# Tuning an antibody Fv against a Natronococcus protein

The target was a halobacterial output domain-containing protein from Natronococcus.

Target sequence: MSVSPPSDRLTPIDDAAGRTVYYDADRDTYHVWWTDDGPQSASTALVLAVGAVLETDPAELEALSRRVDPDALDALFSHWARHGLESGRVSFQFARCSVTGYASGEFRIELPDSD

Starting Fv, numbered sequentially along each chain: VH: EVKLEESGGGLVQPGGSMKLSCAASGFTFSVEQMDWVRQSPEKGLEWVAEINAPIFGGAIHYAESVKGRFTVSRDDSKSSVYLQMNSLRAEDTGIYYCSGYKLFYWGQGTLVTVSA VL: QVVLTQSPGIMSASPGEKVTITCSASSSVKYMYWFQQKPGTSPKLWIYSTSRLASGVPARFRGSGSGTSYSLTISRMEAEDAATYYCQQNSELPVTFGGGTKLEIK

The two are predicted to dock like this:
Amino acid sequence: MSVSPPSDRLTPIDDAAGRTVYYDADRDTYHVWWTDDGPQSASTALVLAVGAVLETDPAELEALSRRVDPDALDALFSHWARHGLESGRVSFQFARCSVTGYASGEFRIELPDSD
Amino acid sequence: EVKLEESGGGLVQPGGSMKLSCAASGFTFSVEQMDWVRQSPEKGLEWVAEINAPIFGGAIHYAESVKGRFTVSRDDSKSSVYLQMNSLRAEDTGIYYCSGYKLFYWGQGTLVTVSA
Amino acid sequence: QVVLTQSPGIMSASPGEKVTITCSASSSVKYMYWFQQKPGTSPKLWIYSTSRLASGVPARFRGSGSGTSYSLTISRMEAEDAATYYCQQNSELPVTFGGGTKLEIK
Repeated sequence: MSVSPPSDRLTPIDDAAGRTVYYDADRDTYHVWWTDDGPQSASTALVLAVGAVLETDPAELEALSRRVDPDALDALFSHWARHGLESGRVSFQFARCSVTGYASGEFRIELPDSD
Repeated sequence: EVKLEESGGGLVQPGGSMKLSCAASGFTFSVEQMDWVRQSPEKGLEWVAEINAPIFGGAIHYAESVKGRFTVSRDDSKSSVYLQMNSLRAEDTGIYYCSGYKLFYWGQGTLVTVSA
Repeated sequence: QVVLTQSPGIMSASPGEKVTITCSASSSVKYMYWFQQKPGTSPKLWIYSTSRLASGVPARFRGSGSGTSYSLTISRMEAEDAATYYCQQNSELPVTFGGGTKLEIK
């Protein structure tokens, strides 16, 4: 279940409603893992994680629904979890972050480059 | 420890109005859908309304039996959801539950009695 | 709207008996949810997403089914299992509930 990529540098930064957000200093990326073991949907887990990354109240973020259909995202993650799929991903922009969701239940979150 | 506490129920005459409140704690209210469900001996459990969090589009839906008469709303700064009930009818009598996480969590309910 | 028909409406079971409660949907749904309610209390989520037990639910409970046919099974009835059980779907609006099955202990 909680299988992370090998990294000596994953450090916890927040407890987003019972799911720890991790930071990978080598890649400057943030990670949270959703599992189908409770009431929280994948889209909720993502929104809480992005809020933690940006240190912003989730209510102040742009609406996720403007970027991706949250029900469709939830259905996709539930499908992956139910069937034990190991490959697959979806990528989109949300709240100025690059987000990639993986069949493992992982969301990878990257802040934009500071140009 | 999710807690949902309804209030505002009571006795009202047909055609009257009433506003129910639900105070929530123990979860991040601003990212969760909230629902109202009622229960009566005659009709059993009946879903009344849902209101999604703004970050997910804020969609609001009603049961056909209450559409046009009831208005659901939320105040995320107070972690509260409300049900304004107008033009009440005898068939609206029942225990009204506030529910969160798409019916995963329920309050204890507040009794609404519509009686001439 | 999706009509959920539960069977039986009322049943009794002795301690240790296997209990099966059914829920039939008028059209296909993706998942079934089950709630337990005891007199004077609010419904409690018991089984979600067809087969997943809610927190604190004893392992003797099982949910199963697909399409239009779903069931809740208790492998060995206990006195504390006496309650009314409701099925619920949210695959289509409006959200609908079954009429309930009252399970009594003999």

Every structure and outcome below was predicted, and none was measured.

## The first loops of VH and VL

Round 1 tried VH S30L in CDR-H1, where serine grazed target D57 and A59. Judged against the starting design, the mutation conferred greatly diminished predicted binding. The Fv could no longer be placed reliably on the target, perhaps because leucine needed more room than this site offered.

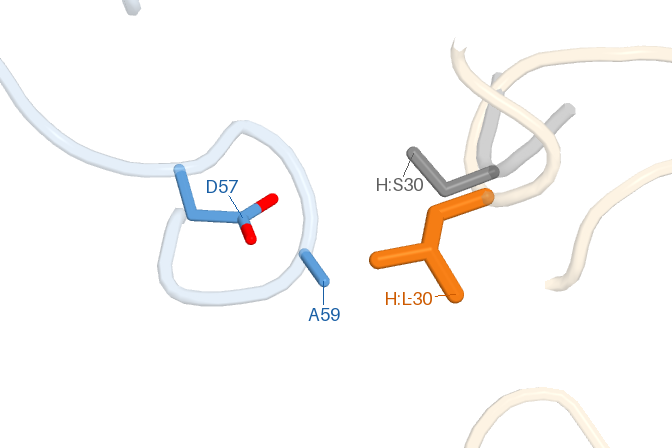
VH S30L beside target D57 and A59, with the old side chain gray, the new one orange and target residues blue. Throughout, dashed lines are the polar contacts of just the one model drawn; a bond that most other predictions lack is treated as absent in the text.

Round 2 made VL Y31E, replacing a tyrosine hydrogen-bonded to target R82. The modelled interface became neither clearly stronger nor weaker, so the starting Fv remained the working design. Glutamate found no lasting partner despite its complementary charge, which suggested that the original bond contributed little.

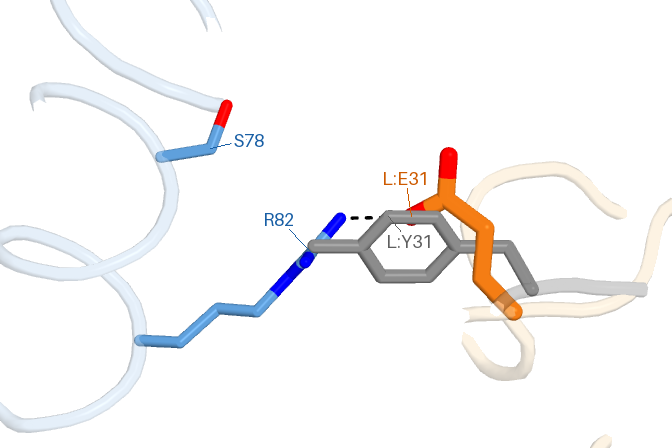
VL Y31E with target S78 and R82.

In round 3, VH E32W replaced a glutamate that only brushed target T44. Its effect was to weaken predicted binding, and it was dropped. Tryptophan made no stable target contact, although VH I55 gained one with target P58. The ring apparently added bulk without finding a surface to cover.

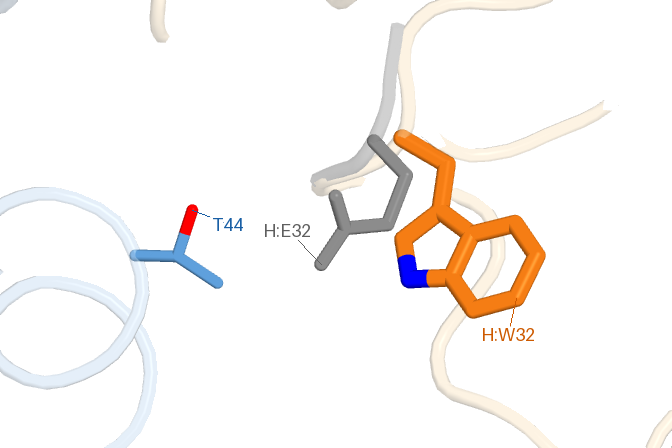
VH E32W near target T44.

## Target D36 and the surface under CDR-H2

Round 4 tested VL R52I. Arginine had formed a salt bridge with target D36 and a hydrogen bond to its backbone. Relative to the working design, predicted binding was sharply diminished. No dependable docking arrangement emerged, plausibly because isoleucine's hydrocarbon side chain could supply neither interaction.

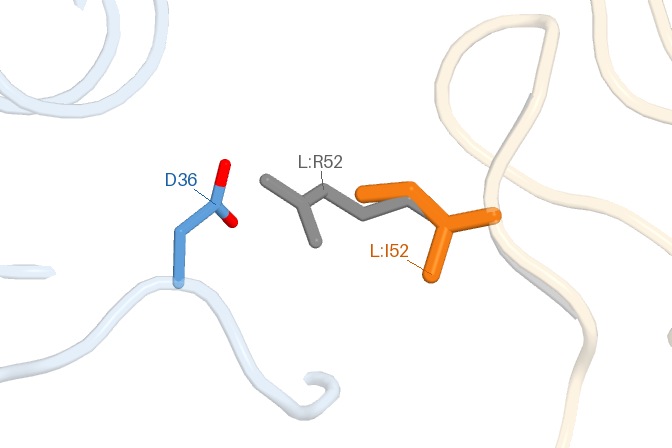
VL R52I, overlaid on the earlier design's pose, with target D36.

Round 5 introduced VH G57N in CDR-H2, where the glycine backbone hydrogen-bonded to target S65. Under this mutation, the predicted interface became far weaker, and the Fv's position was uncertain. Glycine fits tight spaces and adopts unusual backbone angles, and either property may have mattered here.

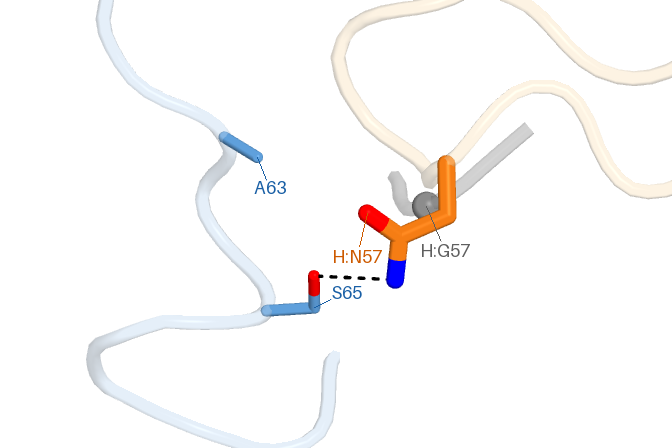
VH G57N with target A63 and S65.

Round 6 changed the adjacent residue with VH F56N. Phenylalanine had nestled among target S43, T44, V47, L64 and P70. The mutation severely weakened predicted binding and left no trustworthy model of the complex. A short, polar amide was probably a poor filler for this largely nonpolar site.

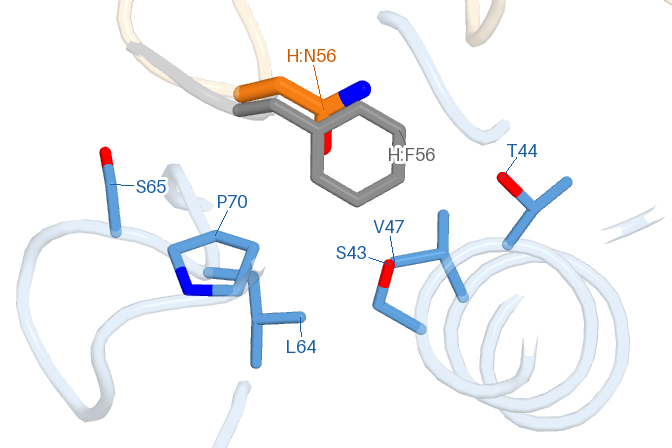
VH F56N, overlaid on the earlier design's pose, with target S43, T44, V47, L64 and P70.

## CDR-H3 and target P39

Round 7, VH F104G, removed a ring that rested on target P39. Compared with the working design, it gave much poorer predicted binding, with no well-defined bound arrangement. Aromatic rings pack well against proline, so the loss of that contact, or a floppier loop, could have been responsible.

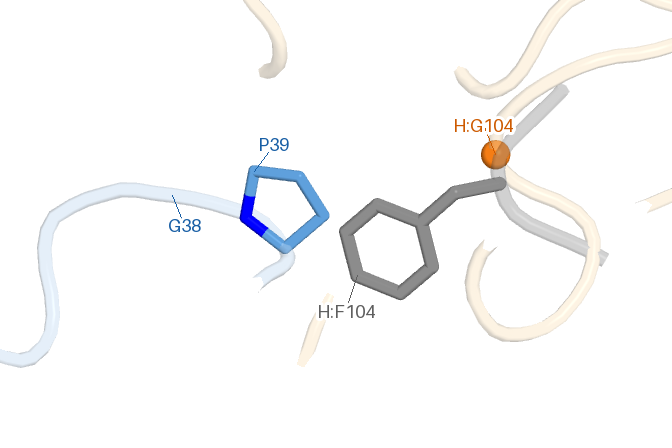
VH F104G, overlaid on the earlier design's pose, with target G38 and P39.

Round 8, VH Y101N, replaced another ring lying against target P39. The modelled interface became stronger, and this variant became the working design. Asparagine hydrogen-bonded to the proline's backbone. A slimmer side chain with a polar end seemed to suit this position better than tyrosine did.

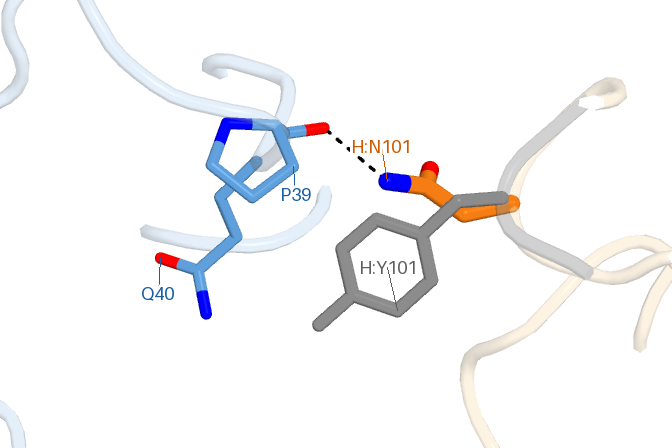
VH Y101N with target P39 and Q40.

## CDR-H2 and the VL framework

Round 9 tried VH I55L. Isoleucine had touched target V47, L61 and A63, while its backbone hydrogen-bonded to those of target L64 and S65. The swap weakened predicted binding and was not kept. Leucine preserved the backbone bonds but traded target A63 for P58, and VH V31 lost its own contact with that proline. Moving the branch point outward may have made leucine compete with VH V31 for space.

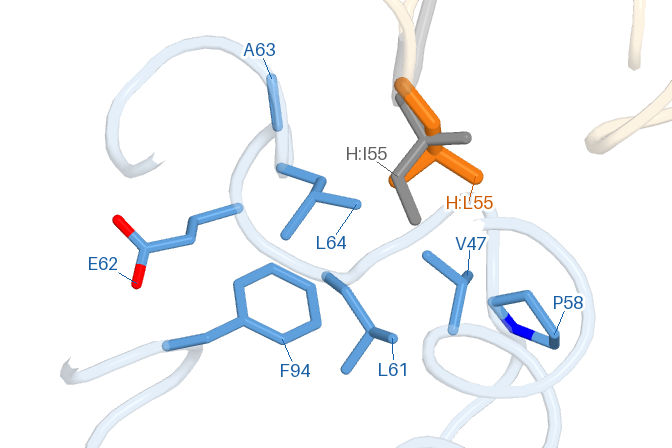
VH I55L among target V47, P58, L61, A63 and L64.

Round 10 made the framework mutation VL Y48R. Tyrosine had lain against target G38 and hydrogen-bonded to the backbone of target D37 and G38. Judged against the working design, predicted binding fell steeply. Yet arginine kept both interactions with target G38 and gained a salt bridge and backbone hydrogen bond at target D36, in place of the bond to D37. These contacts did not explain the fall.

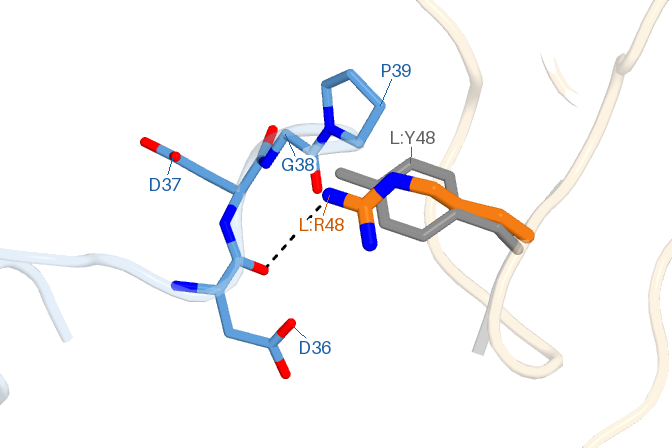
VL Y48R beside target D36, D37, G38 and P39.

Round 11, VH I55V, shortened the isoleucine that sat against target V47, L61 and A63. Under this mutation, the predicted interface became stronger, and valine joined VH N101 in the working design. It retained only the packing against target V47 and the backbone bond to target L64. Elsewhere, VH S30 gained a hydrogen bond to target D57 and contact with target P58, while VL Y48 lost its bond to target D37. Valine, like isoleucine and unlike leucine, branches next to the backbone. Keeping that shape with less bulk may have let CDR-H1 settle closer.

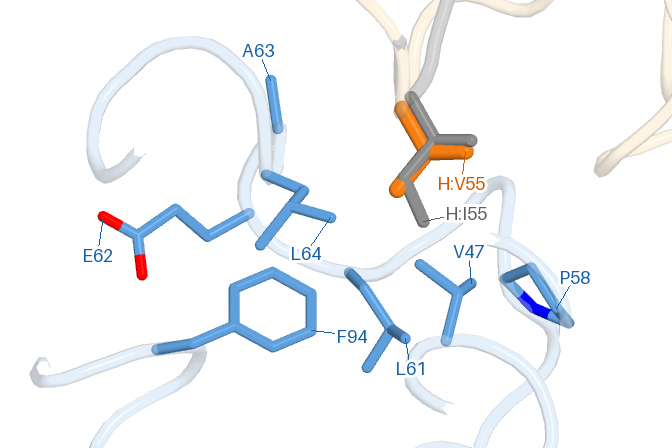
VH I55V among target V47, P58, L61, A63 and L64.

Round 12 tested VH F56M at the ring surrounded by target S43, T44, V47, L64 and P70. It left predicted binding about as it was, so phenylalanine stayed. Methionine reached all those residues except L64. VH N101 and VL Y48 regained hydrogen bonds to the backbone of target P39 and D37, respectively, while VH S30 lost its hold on target D57 and P58. Taken with the asparagine result, this suggested that the site needed hydrophobic bulk more than aromaticity.

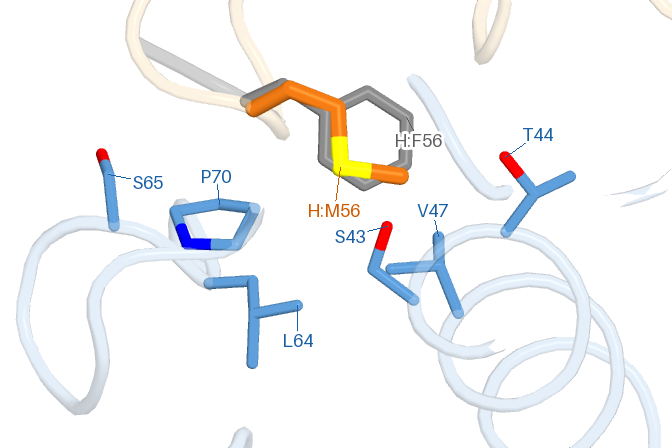
VH F56M with target S43, T44, V47, L64 and P70.

## The target loops around D57 and D36

Round 13 applied VH S30L to the updated working design, whose serine hydrogen-bonded to target D57 and pressed against target P58 and A59. Against that design, the mutation conferred greatly reduced predicted binding, and again no reliable complex emerged. Leucine's side chain could not form the hydrogen bond, but it had also fared badly before that bond existed, so its size was a likely factor.

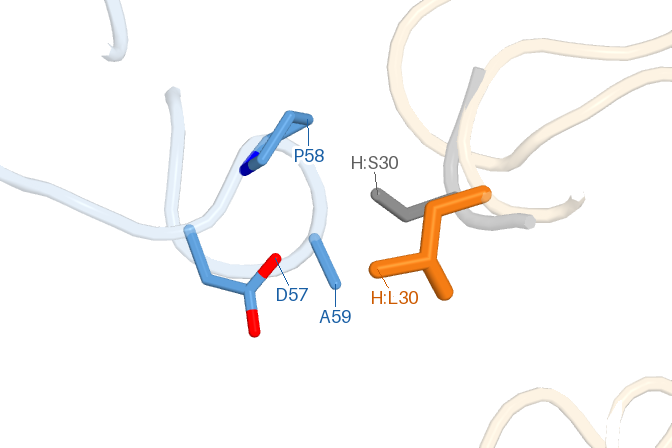
VH S30L with target D57, P58 and A59.

Round 14 made VH N101K, at an asparagine that by then only skimmed target P39. The modelled interface grew stronger, and lysine was carried forward. It packed against the proline, presumably through its long, flexible hydrocarbon stem. Its positive charge may also have suited the acidic target loop bearing D36 and D37, although no salt bridge appeared.

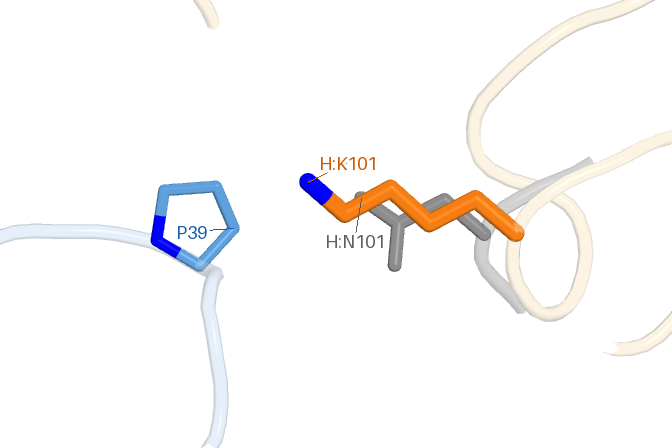
VH N101K beside target P39.

Round 15 tried VL R52Y, replacing the arginine that held target D36 through packing, a salt bridge and a hydrogen bond to the backbone. The mutation greatly weakened predicted binding and was discarded. Tyrosine made only glancing contact with target D36 and D37. Since neither isoleucine nor tyrosine could stand in, arginine's charge and reach probably mattered.

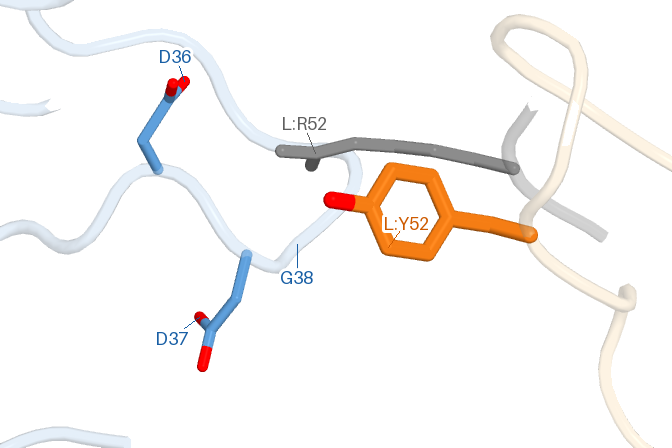
VL R52Y with target D36, D37 and G38.

## The whole interface

The best design carried VH I55V and VH Y101K, the latter reached by way of asparagine. Its predicted binding was far better than that of the starting Fv, and its interface was modelled with confidence.

Final Fv: VH: EVKLEESGGGLVQPGGSMKLSCAASGFTFSVEQMDWVRQSPEKGLEWVAEINAPVFGGAIHYAESVKGRFTVSRDDSKSSVYLQMNSLRAEDTGIYYCSGKKLFYWGQGTLVTVSA VL: QVVLTQSPGIMSASPGEKVTITCSASSSVKYMYWFQQKPGTSPKLWIYSTSRLASGVPARFRGSGSGTSYSLTISRMEAEDAATYYCQQNSELPVTFGGGTKLEIK

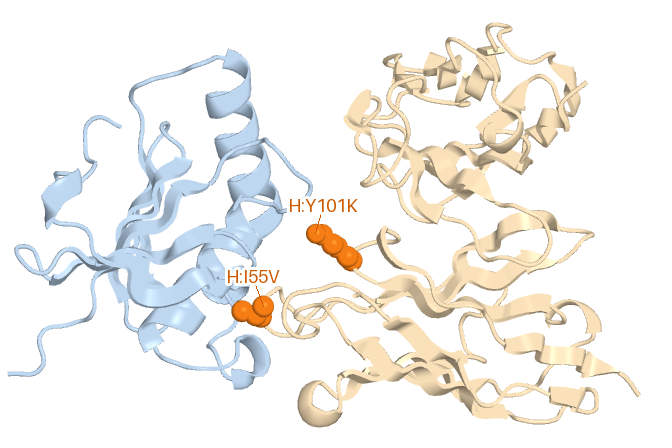
The final complex, with the target pale blue, the Fv pale orange and side chains that differ from the start as orange spheres.

In CDR-H2, the predictions favored a large hydrophobic residue at VH 56, either phenylalanine or methionine, against target T44, V47 and P70. They preferred it flanked by compact valine at VH 55 and glycine at VH 57, whose backbones bonded to target L64 and S65. Small, polar serine suited VH 30, facing target D57. Along the target loop from D36 to P39, they favored arginine at VL 52, tyrosine at VL 48, phenylalanine at VH 104 and flexible lysine at VH 101.

The predictions disfavored leucine at VH 30 or 55, tryptophan at VH 32, asparagine at VH 56 or 57, removal of the VH 104 ring and uncharged replacements at VL 52. Positive charge helped only in particular places: arginine at VL 48 formed a salt bridge to the acidic loop and was still predicted to bind far worse.